Engineer: The target is bacterial isopentenyl-diphosphate delta-isomerase.

Target sequence: MAENILTVDEQDRETGYMEKIEVHKKGILHRAFSVMIFNDNGEVLIQKRAKRKYHSPGLWTNSCCSHQREGETLTEAVARRIQEELGITCDCKEEFRFKYRVEFDNGLIEHEIDHVFIGHYNGNVFPNEDEVEEIRWVPLDKLHKEMREHPEDFTYWFKILMKQPEMELIVQHISEGKACK

Starting minibinder sequence: GYERFLRAFQAEFARQLRAGAGGATSLRERLAELKQTIRDFQELIEAMLRVIMAAQREGGSAAMIKRLETLYKRVAKQLRAYFKELREVQQRLQ

The two are predicted to dock like this:
């Protein structure tokens, strides 16, 4: 089913809606969001993409990432996708945003302003088996080690997100808080 | 204790299902119904998660927690169906 996503200018001002495949064929700048959910043990929730995906099956990625639909706010879109993919409600706050551009081997182009949300949640997670193969709560030091030793197991955008200066500061703060306890 | 929460959540789920089935006669009217239904279901899910987490912290009956979680999964599945219908209605209005 075709899906229109929100296109933006360099200042993240809304410029219109365009079909998702066309956006990626033309490399049109668009709005996206990424969610990083942490628990009280300083672990991050990561998800594994369903195996039936023929292009990038079985790769680990951040807690949730997606696009804003027409007729909803960005925070509504975050809440919706967390509920659709993970079956939970989580209070998430936008902490920063960044722009990136990458061309994939199949010729598609990701060109986005990615709005990064941080959430906290300590209950059970109820993943939607149609979209999520598996979830893990992973200590940050272990995640860093896995990404260093097996970068091919992770999506490109998750690796970019983890290298952002703002994300590195957040991760360091969480790790230092755990060590102080 | 928690049996009364289970009964209340079952009743509220049934009520919200009836409201979400609505009698809308246009796509615009259905869109408004779906947005309201989704907000109501999101509130129900949030309330249910709070009760489940409280039962876990207090060492509540494992059997009761499982019954609450089973109902919760049914509510979450219905909410996903409403999100899918909302997308379909919005696309037809484009």
């Amino acid at each position: 089913m075709a899906e229109n996503i929100l296109t933006v200018d360099e200042q993240d001002r809304e410029t219109g809606y365009m079909e998702k495949i066309e956006v990626h064929k033309k490399g049109i700048l668009h709005r996206a969001f990424s969610v990083m959910i942490f628990n009280d043990n300083g672990e991050v929730l990561i998800q594994k993409r369903a195996k039936r995906k023929y292009h990038s099956p079985g790769l680990w990625t951040n807690s949730c990432c997606s696009h804003q639909r027409e007729g909803e706010t960005l925070t509504e879109a975050v809440a919706r996708r967390i509920q659709e993919e993970l079956g939970i409600t989580c209070d998430c706050k936008e902490e920063f945003r960044f722009k990136y551009r990458v061309e994939f081997d199949n010729g598609l182009i990701e060109h986005e302003i990615d709005h990064v949300f941080i959430g906290h949640y300590n209950g059970n997670v109820f993943p939607n088996e149609d979209e999520v193969e598996e979830i893990r709560w992973v200590p940050l030091d272990k995640l860093h080690k896995e990404m260093r030793e097996h970068p091919e197991d992770f999506t490109y955008w998750f690796k970019i997100l983890m290298k952002q200066p703002e994300m590195e500061l957040i991760v360091q703060h969480i790790s230092e808080g755990k060590a102080c306890k | 204790g928690y049996e009364r929460f289970l009964r209340a959540f079952q009743a509220e789920f049934a009520r919200q299902l009836r409201a979400g089935a609505g009698g809308a006669t246009s796509l615009r009217e259905r869109l408004a119904e779906l947005k309201q239904t989704i907000r109501d279901f999101q509130e129900l899910i949030e309330a249910m998660l709070r009760v489940i987490m409280a039962a876990q912290r207090e060492g509540g009956s494992a059997a009761m927690i499982k019954r609450l979680e089973t109902l919760y999964k049914r509510v979450a599945k219905q909410l996903r169906a409403y999100f899918k219908e909302l997308r379909e209605v919005q696309q037809r209005l484009q």

Analyst: All structures and binding outcomes here are computed predictions, not measurements.

Engineer: What does E69Q/Q91M do to the starting binder?

Analyst: Both positions are in helix 3. Binder E69 hydrogen-bonds to target N124 and rests against F126, while binder Q91 contacts target M1 and hydrogen-bonds to the backbone of A2. Predicted binding is far weaker, and the design cannot be placed reliably on the target. Disturbed hydrogen bonds may be responsible, but the effects of the two edits cannot be separated.

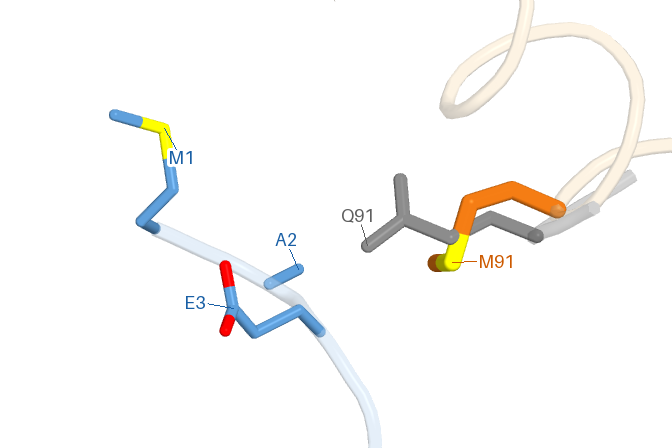
Q91M near target M1, A2 and E3, with the old side chain gray, the new one orange and target residues blue. The close-ups each come from a single predicted structure, whose polar contacts are dashed; the text goes by what most predictions agree on, which may be fewer bonds.

Engineer: What about Q90R?

Analyst: Binder Q90, in helix 3, only grazes target E70. The design ranks far worse, with no dependable bound structure. One possibility is that it adds too much positive charge where binder R87 already lies close to target R69.

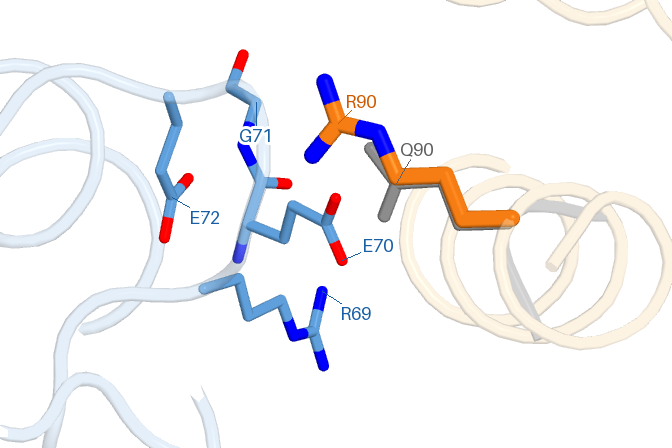
Q90R overlaid on the parent pose, near target R69, E70 and G71.

Engineer: How does R80K fare?

Analyst: Binder R80, in helix 3, hydrogen-bonds to the backbones of target E84 and F126 and lies against E84 and N128. Lysine is predicted to diminish binding sharply, leaving the pose uncertain. Since the positive charge is retained, arginine's reach and broad, flat end group probably matter here.

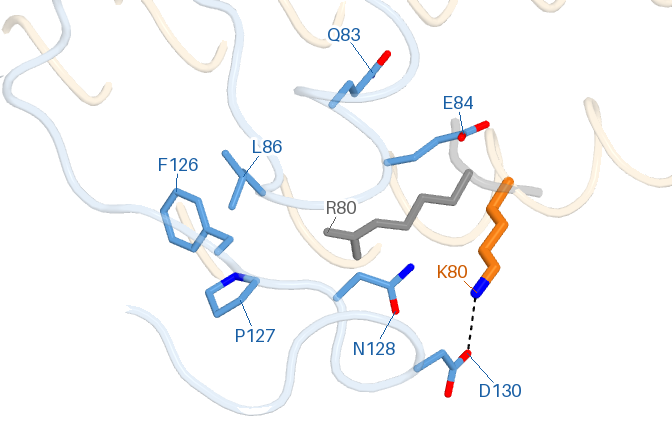
R80K with target E84, F126 and N128.

Engineer: And R80S/F83D?

Analyst: Along with that arginine, this replaces binder F83, a turn further along, which sits against the target's own R80 and E84. The design is expected to be a much weaker binder, and no clear pose emerges. Two short side chains probably cover too little surface, though neither edit can be blamed alone.

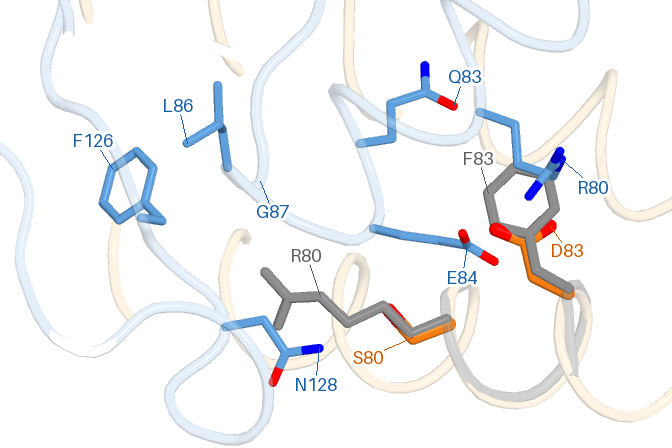
R80S/F83D overlaid on the parent pose, near target R80, E84 and N128.

Engineer: What happens with R80P?

Analyst: This also replaces the binder arginine that reaches target E84, F126 and N128. The modelled interface deteriorates severely, and new contacts cannot be assigned. Proline lacks arginine's reach and may also distort helix 3, because it cannot donate a backbone hydrogen bond.

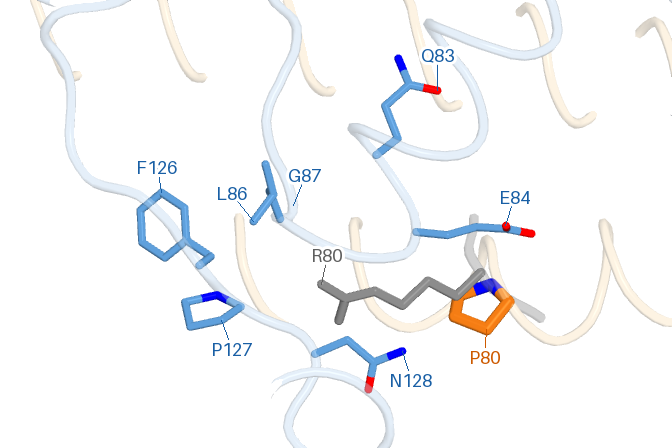
R80P overlaid on the parent pose, beside target E84, F126 and N128.

Engineer: How about R80G/F83W?

Analyst: Both original binder residues touch target E84. This design ranks far worse and has no trustworthy placement. Glycine removes the side chain and tends to loosen helices, which could be enough, but tryptophan's share is not isolated. The starting design remains the parent sequence.

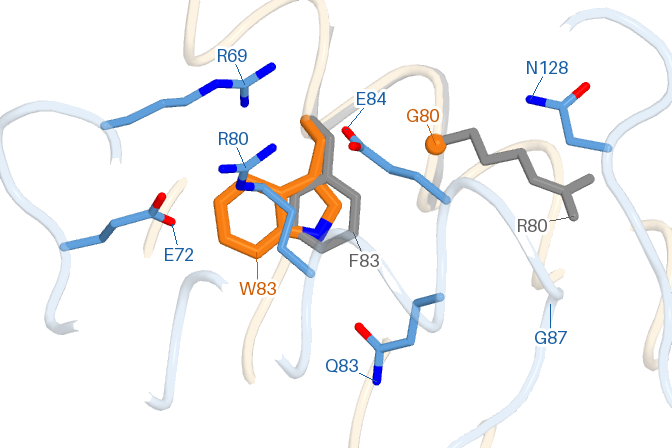
R80G/F83W overlaid on the parent pose, near target R80, Q83, E84 and N128.

Engineer: What does L86Q do?

Analyst: Binder L86, in helix 3, has no consistent contact with the target. The edit is predicted to boost binding, so it enters the parent sequence. Glutamine makes no lasting contact either. Elsewhere, binder Q42 loses its contacts with target Q83, and binder R80 loses its hydrogen bond to the backbone of target E84. These changes do not explain the gain.

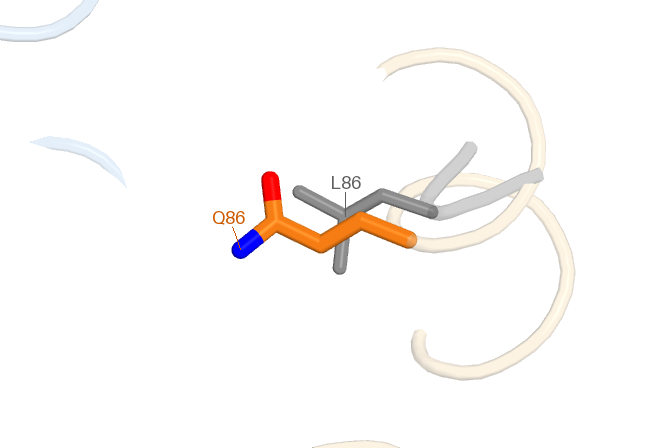
L86Q, with no target residue close enough to be drawn.

Engineer: On that parent sequence, what about K73V?

Analyst: Binder K73, in helix 3, leans on target F126. Predicted binding is much weaker, with no reliable pose. Valine is shorter and less favorable in a helix, and this parent sequence may have little margin for either change.

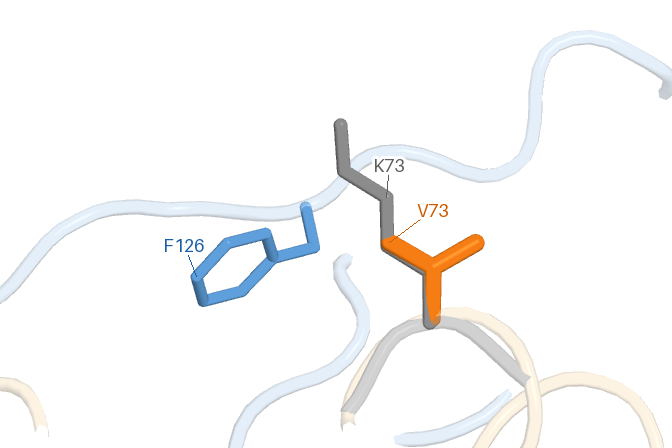
K73V overlaid on the parent pose, beside target F126.

Engineer: How does R87E/Q90R compare?

Analyst: Binder R87, in helix 3, touches target R69 despite their like charges, and binder Q90 skims target E70 and G71. The ranking is about the same, so neither edit is kept. Binder E87 forms a salt bridge with target R69, while binder R90 contacts target E70 and G71 and hydrogen-bonds to the E70 backbone. The charge reversal may offset the earlier cost of Q90R, although L86Q is now present too.

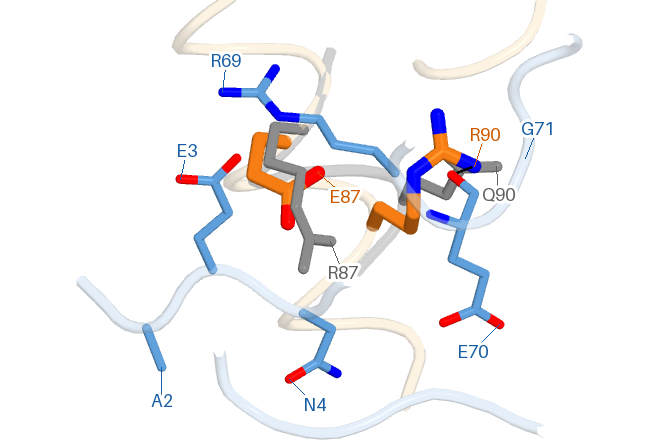
R87E/Q90R with target R69, E70 and G71.

Engineer: What happens with L49Q?

Analyst: Binder L49, in helix 2, rests against target I88 and T89. The design is expected to be a far stronger binder, and L49Q joins L86Q in the parent sequence. Glutamine hydrogen-bonds to the backbone of target T89 and contacts T89 and Y121. The hydrogen bonds from binder Q42 to target Q83 and from binder R80 to target E84 also return. Glutamine probably helps by satisfying an exposed backbone group, which leucine's side chain cannot do.

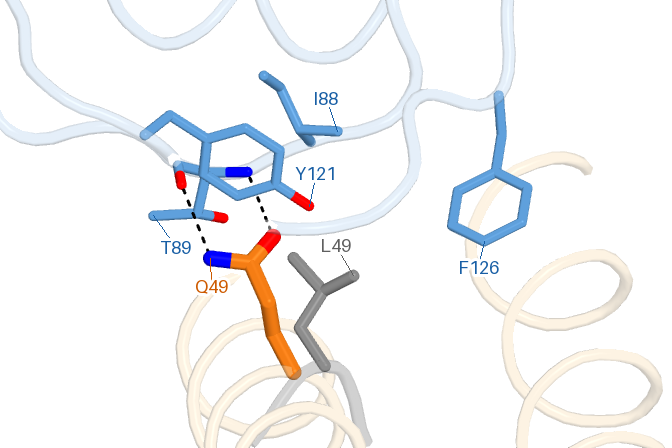
L49Q with target I88, T89 and Y121.

Engineer: And E46A/R87G?

Analyst: Binder E46, in helix 2, lies against target T89, and binder R87 is still beside target R69. The modelled interface improves, and both edits are carried forward. The small replacements only brush those partners. Binder F83 gains a hydrogen bond from its backbone to target R69, while binder R80 settles against target E84 but loses its bonds to the E84 and F126 backbones. Relief of charge repulsion is a plausible cause, but either edit could contribute.

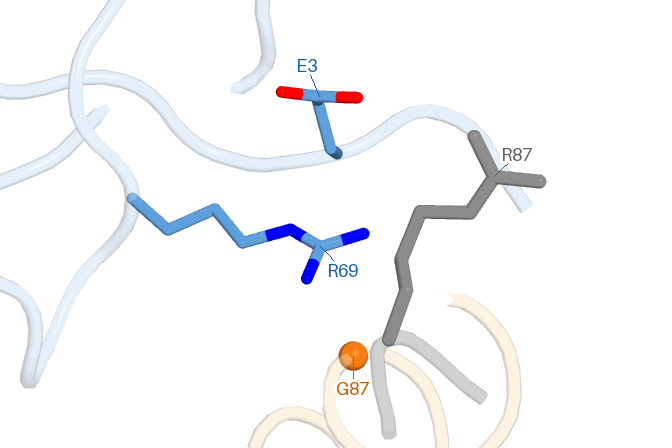
R87G with target E3 and R69.

Engineer: What does K73V do in this background?

Analyst: Binder K73 still touches target F126. This time predicted binding is essentially unchanged, and lysine stays. Valine keeps the F126 contact, binder R80 regains its bond to the target E84 backbone, and binder Q91 leaves target M1. The intervening edits may have given the interface enough support to tolerate valine.

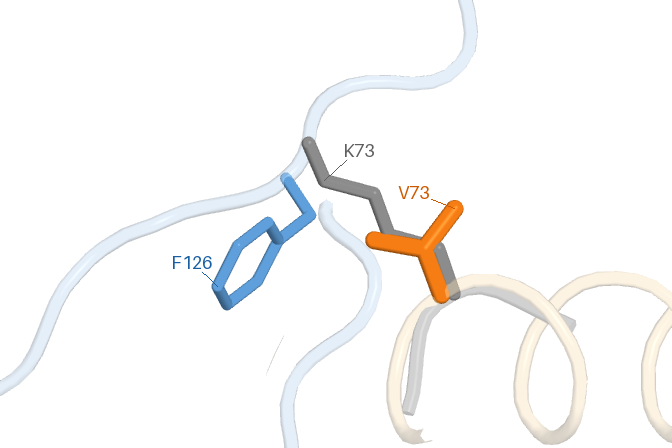
K73V beside target F126.

Engineer: How does R80M fare?

Analyst: Binder R80 now lies against target E84 and N128. The design ranks worse and is set aside. Methionine keeps only the E84 contact, and gains elsewhere, including a salt bridge from binder K35 to target E76, do not compensate. Arginine's long, polar side chain seems to suit this patch even without its hydrogen bonds to the backbone.

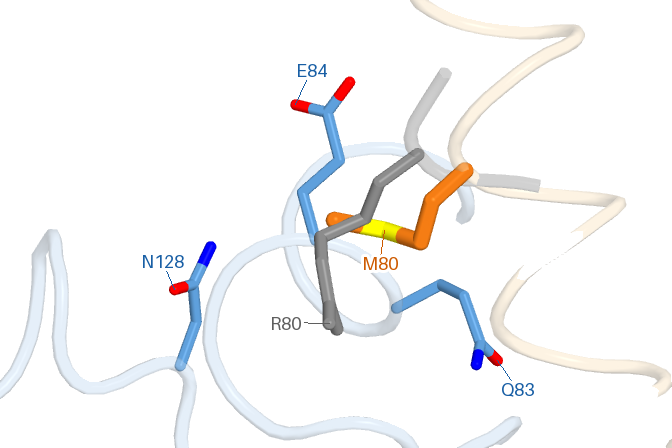
R80M with target Q83, E84 and N128.

Engineer: What about G60A?

Analyst: Binder G60 sits in a loop with no persistent target contact. Predicted binding holds level, so the parent sequence stands. Alanine also stays clear of the target, which probably explains the tolerance, although binder Q91 picks up a hydrogen bond to the target A2 backbone.

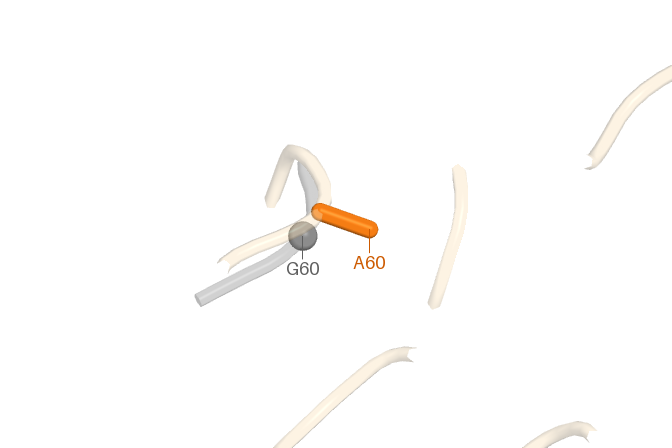
G60A, with no target residue near enough to be shown.

Engineer: And K73Y/F83D?

Analyst: Binder K73 contacts target F126. Binder F83 covers target R80 and E84, and its backbone bonds to target R69. The pair is predicted to diminish binding greatly, leaving no credible pose. Aspartate removes an aromatic surface and may repel target E84, but both designs containing F83D carry another edit, so its role remains an inference.

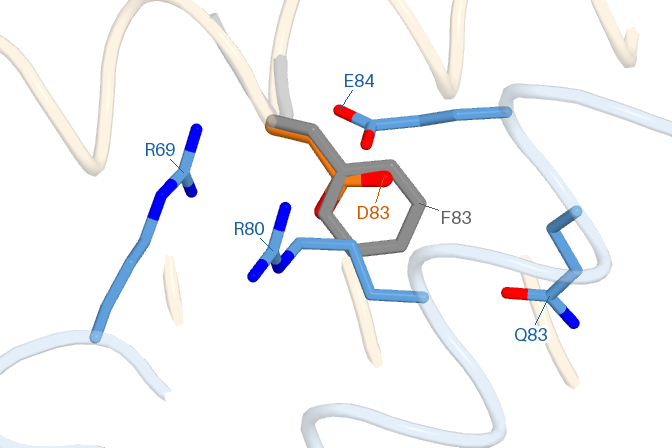
F83D overlaid on the parent pose, near target R69, R80, Q83 and E84.

Engineer: What does Q90Y do?

Analyst: Binder Q90 makes only glancing contact with target E70. The design ranks about level and is not adopted. Tyrosine rests on target G71 and hydrogen-bonds to its backbone, and binder Q91 bonds to the target A2 backbone. Extra contacts at this edge appear to add little.

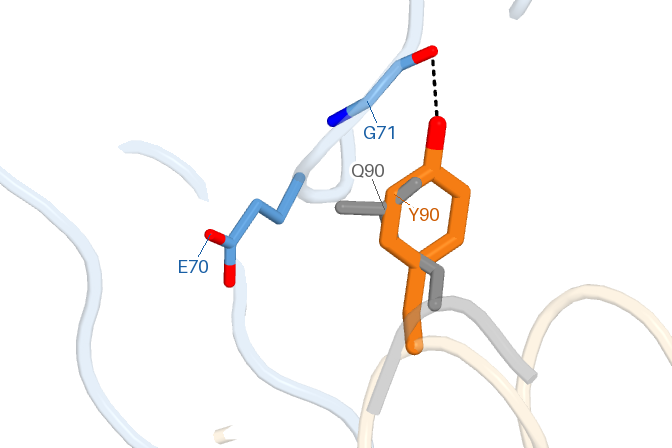
Q90Y with target E70 and G71.

Engineer: How about F83W alone?

Analyst: It replaces the binder ring lying over target R80 and E84. Expected binding is similar, and phenylalanine stays. Tryptophan keeps those contacts and the backbone bond to target R69, and also reaches target Q83. Binder Q42 and L79 lose contact with Q83 while binder I45 gains it, so the larger ring may simply trade contacts. Its tolerance here points toward R80G as the problem in R80G/F83W, though the parent sequence differs.

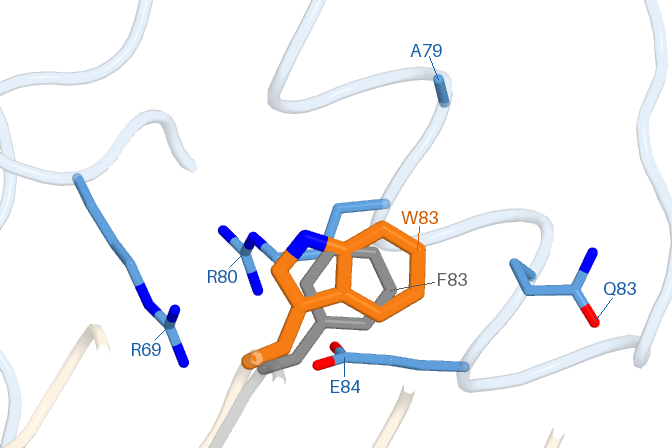
F83W with target R69, R80, Q83 and E84.

Engineer: What happens with Y72L?

Analyst: Binder Y72, in helix 3, hydrogen-bonds to the target G87 backbone and contacts G87 and F126. The ranking scarcely moves, and the edit is not kept. Leucine retains the F126 contact while binder A76 meets target G87, suggesting that the tyrosine's hydrogen bond is dispensable in this background.

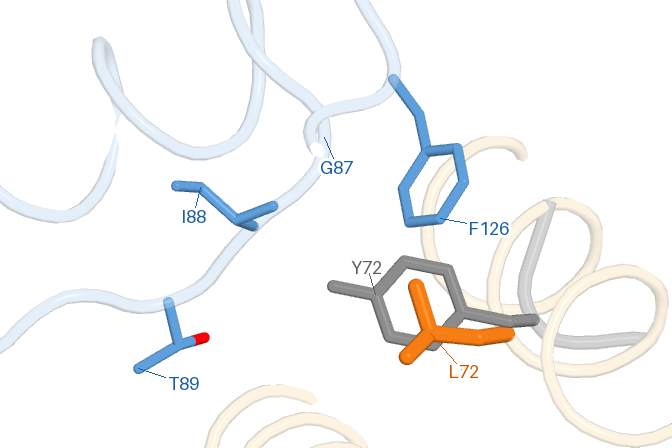
Y72L with target G87, I88, T89 and F126.

Engineer: Which design ranks best overall?

Analyst: The one carrying E46A/L49Q/L86Q/R87G. Its predicted binding is far stronger than that of the starting design, and its interface is modelled with confidence.

Final sequence: GYERFLRAFQAEFARQLRAGAGGATSLRERLAELKQTIRDFQELIAAMQRVIMAAQREGGSAAMIKRLETLYKRVAKQLRAYFKEQGEVQQRLQ

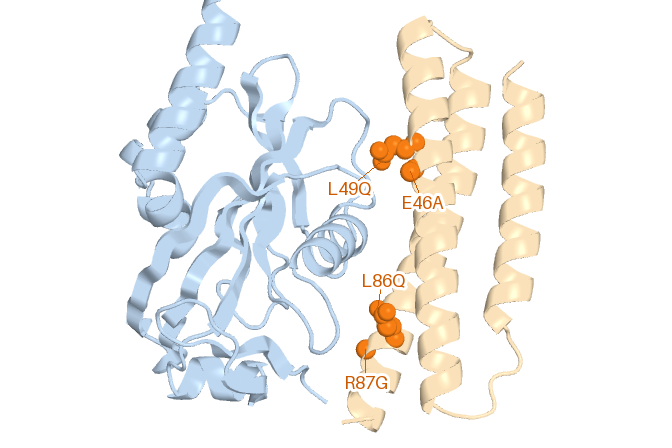
The final complex, with the target pale blue, the binder pale orange and side chains that differ from the start as orange spheres.

Engineer: What does this target want from a binder?

Analyst: The predictions favor an interface built from helices 2 and 3. The clearest preferences are glutamine at binder position 49, bonding to the target T89 backbone, and arginine at binder position 80, against target E84 and N128. Binder position 83 accepts phenylalanine or tryptophan over target R80 and E84. Glutamine is favored at binder position 86 for reasons the contacts do not reveal, and small residues at 46 and 87 are favored as a pair.

Around target F126, the best design tolerates leucine at binder position 72 or valine at 73, although that valine is costly in a lower-ranked background. The predictions disfavor replacing binder R80, even with lysine, and making E69Q/Q91M together. More tentatively, they argue against aspartate at binder position 83 and against crowding positive charge near target R69.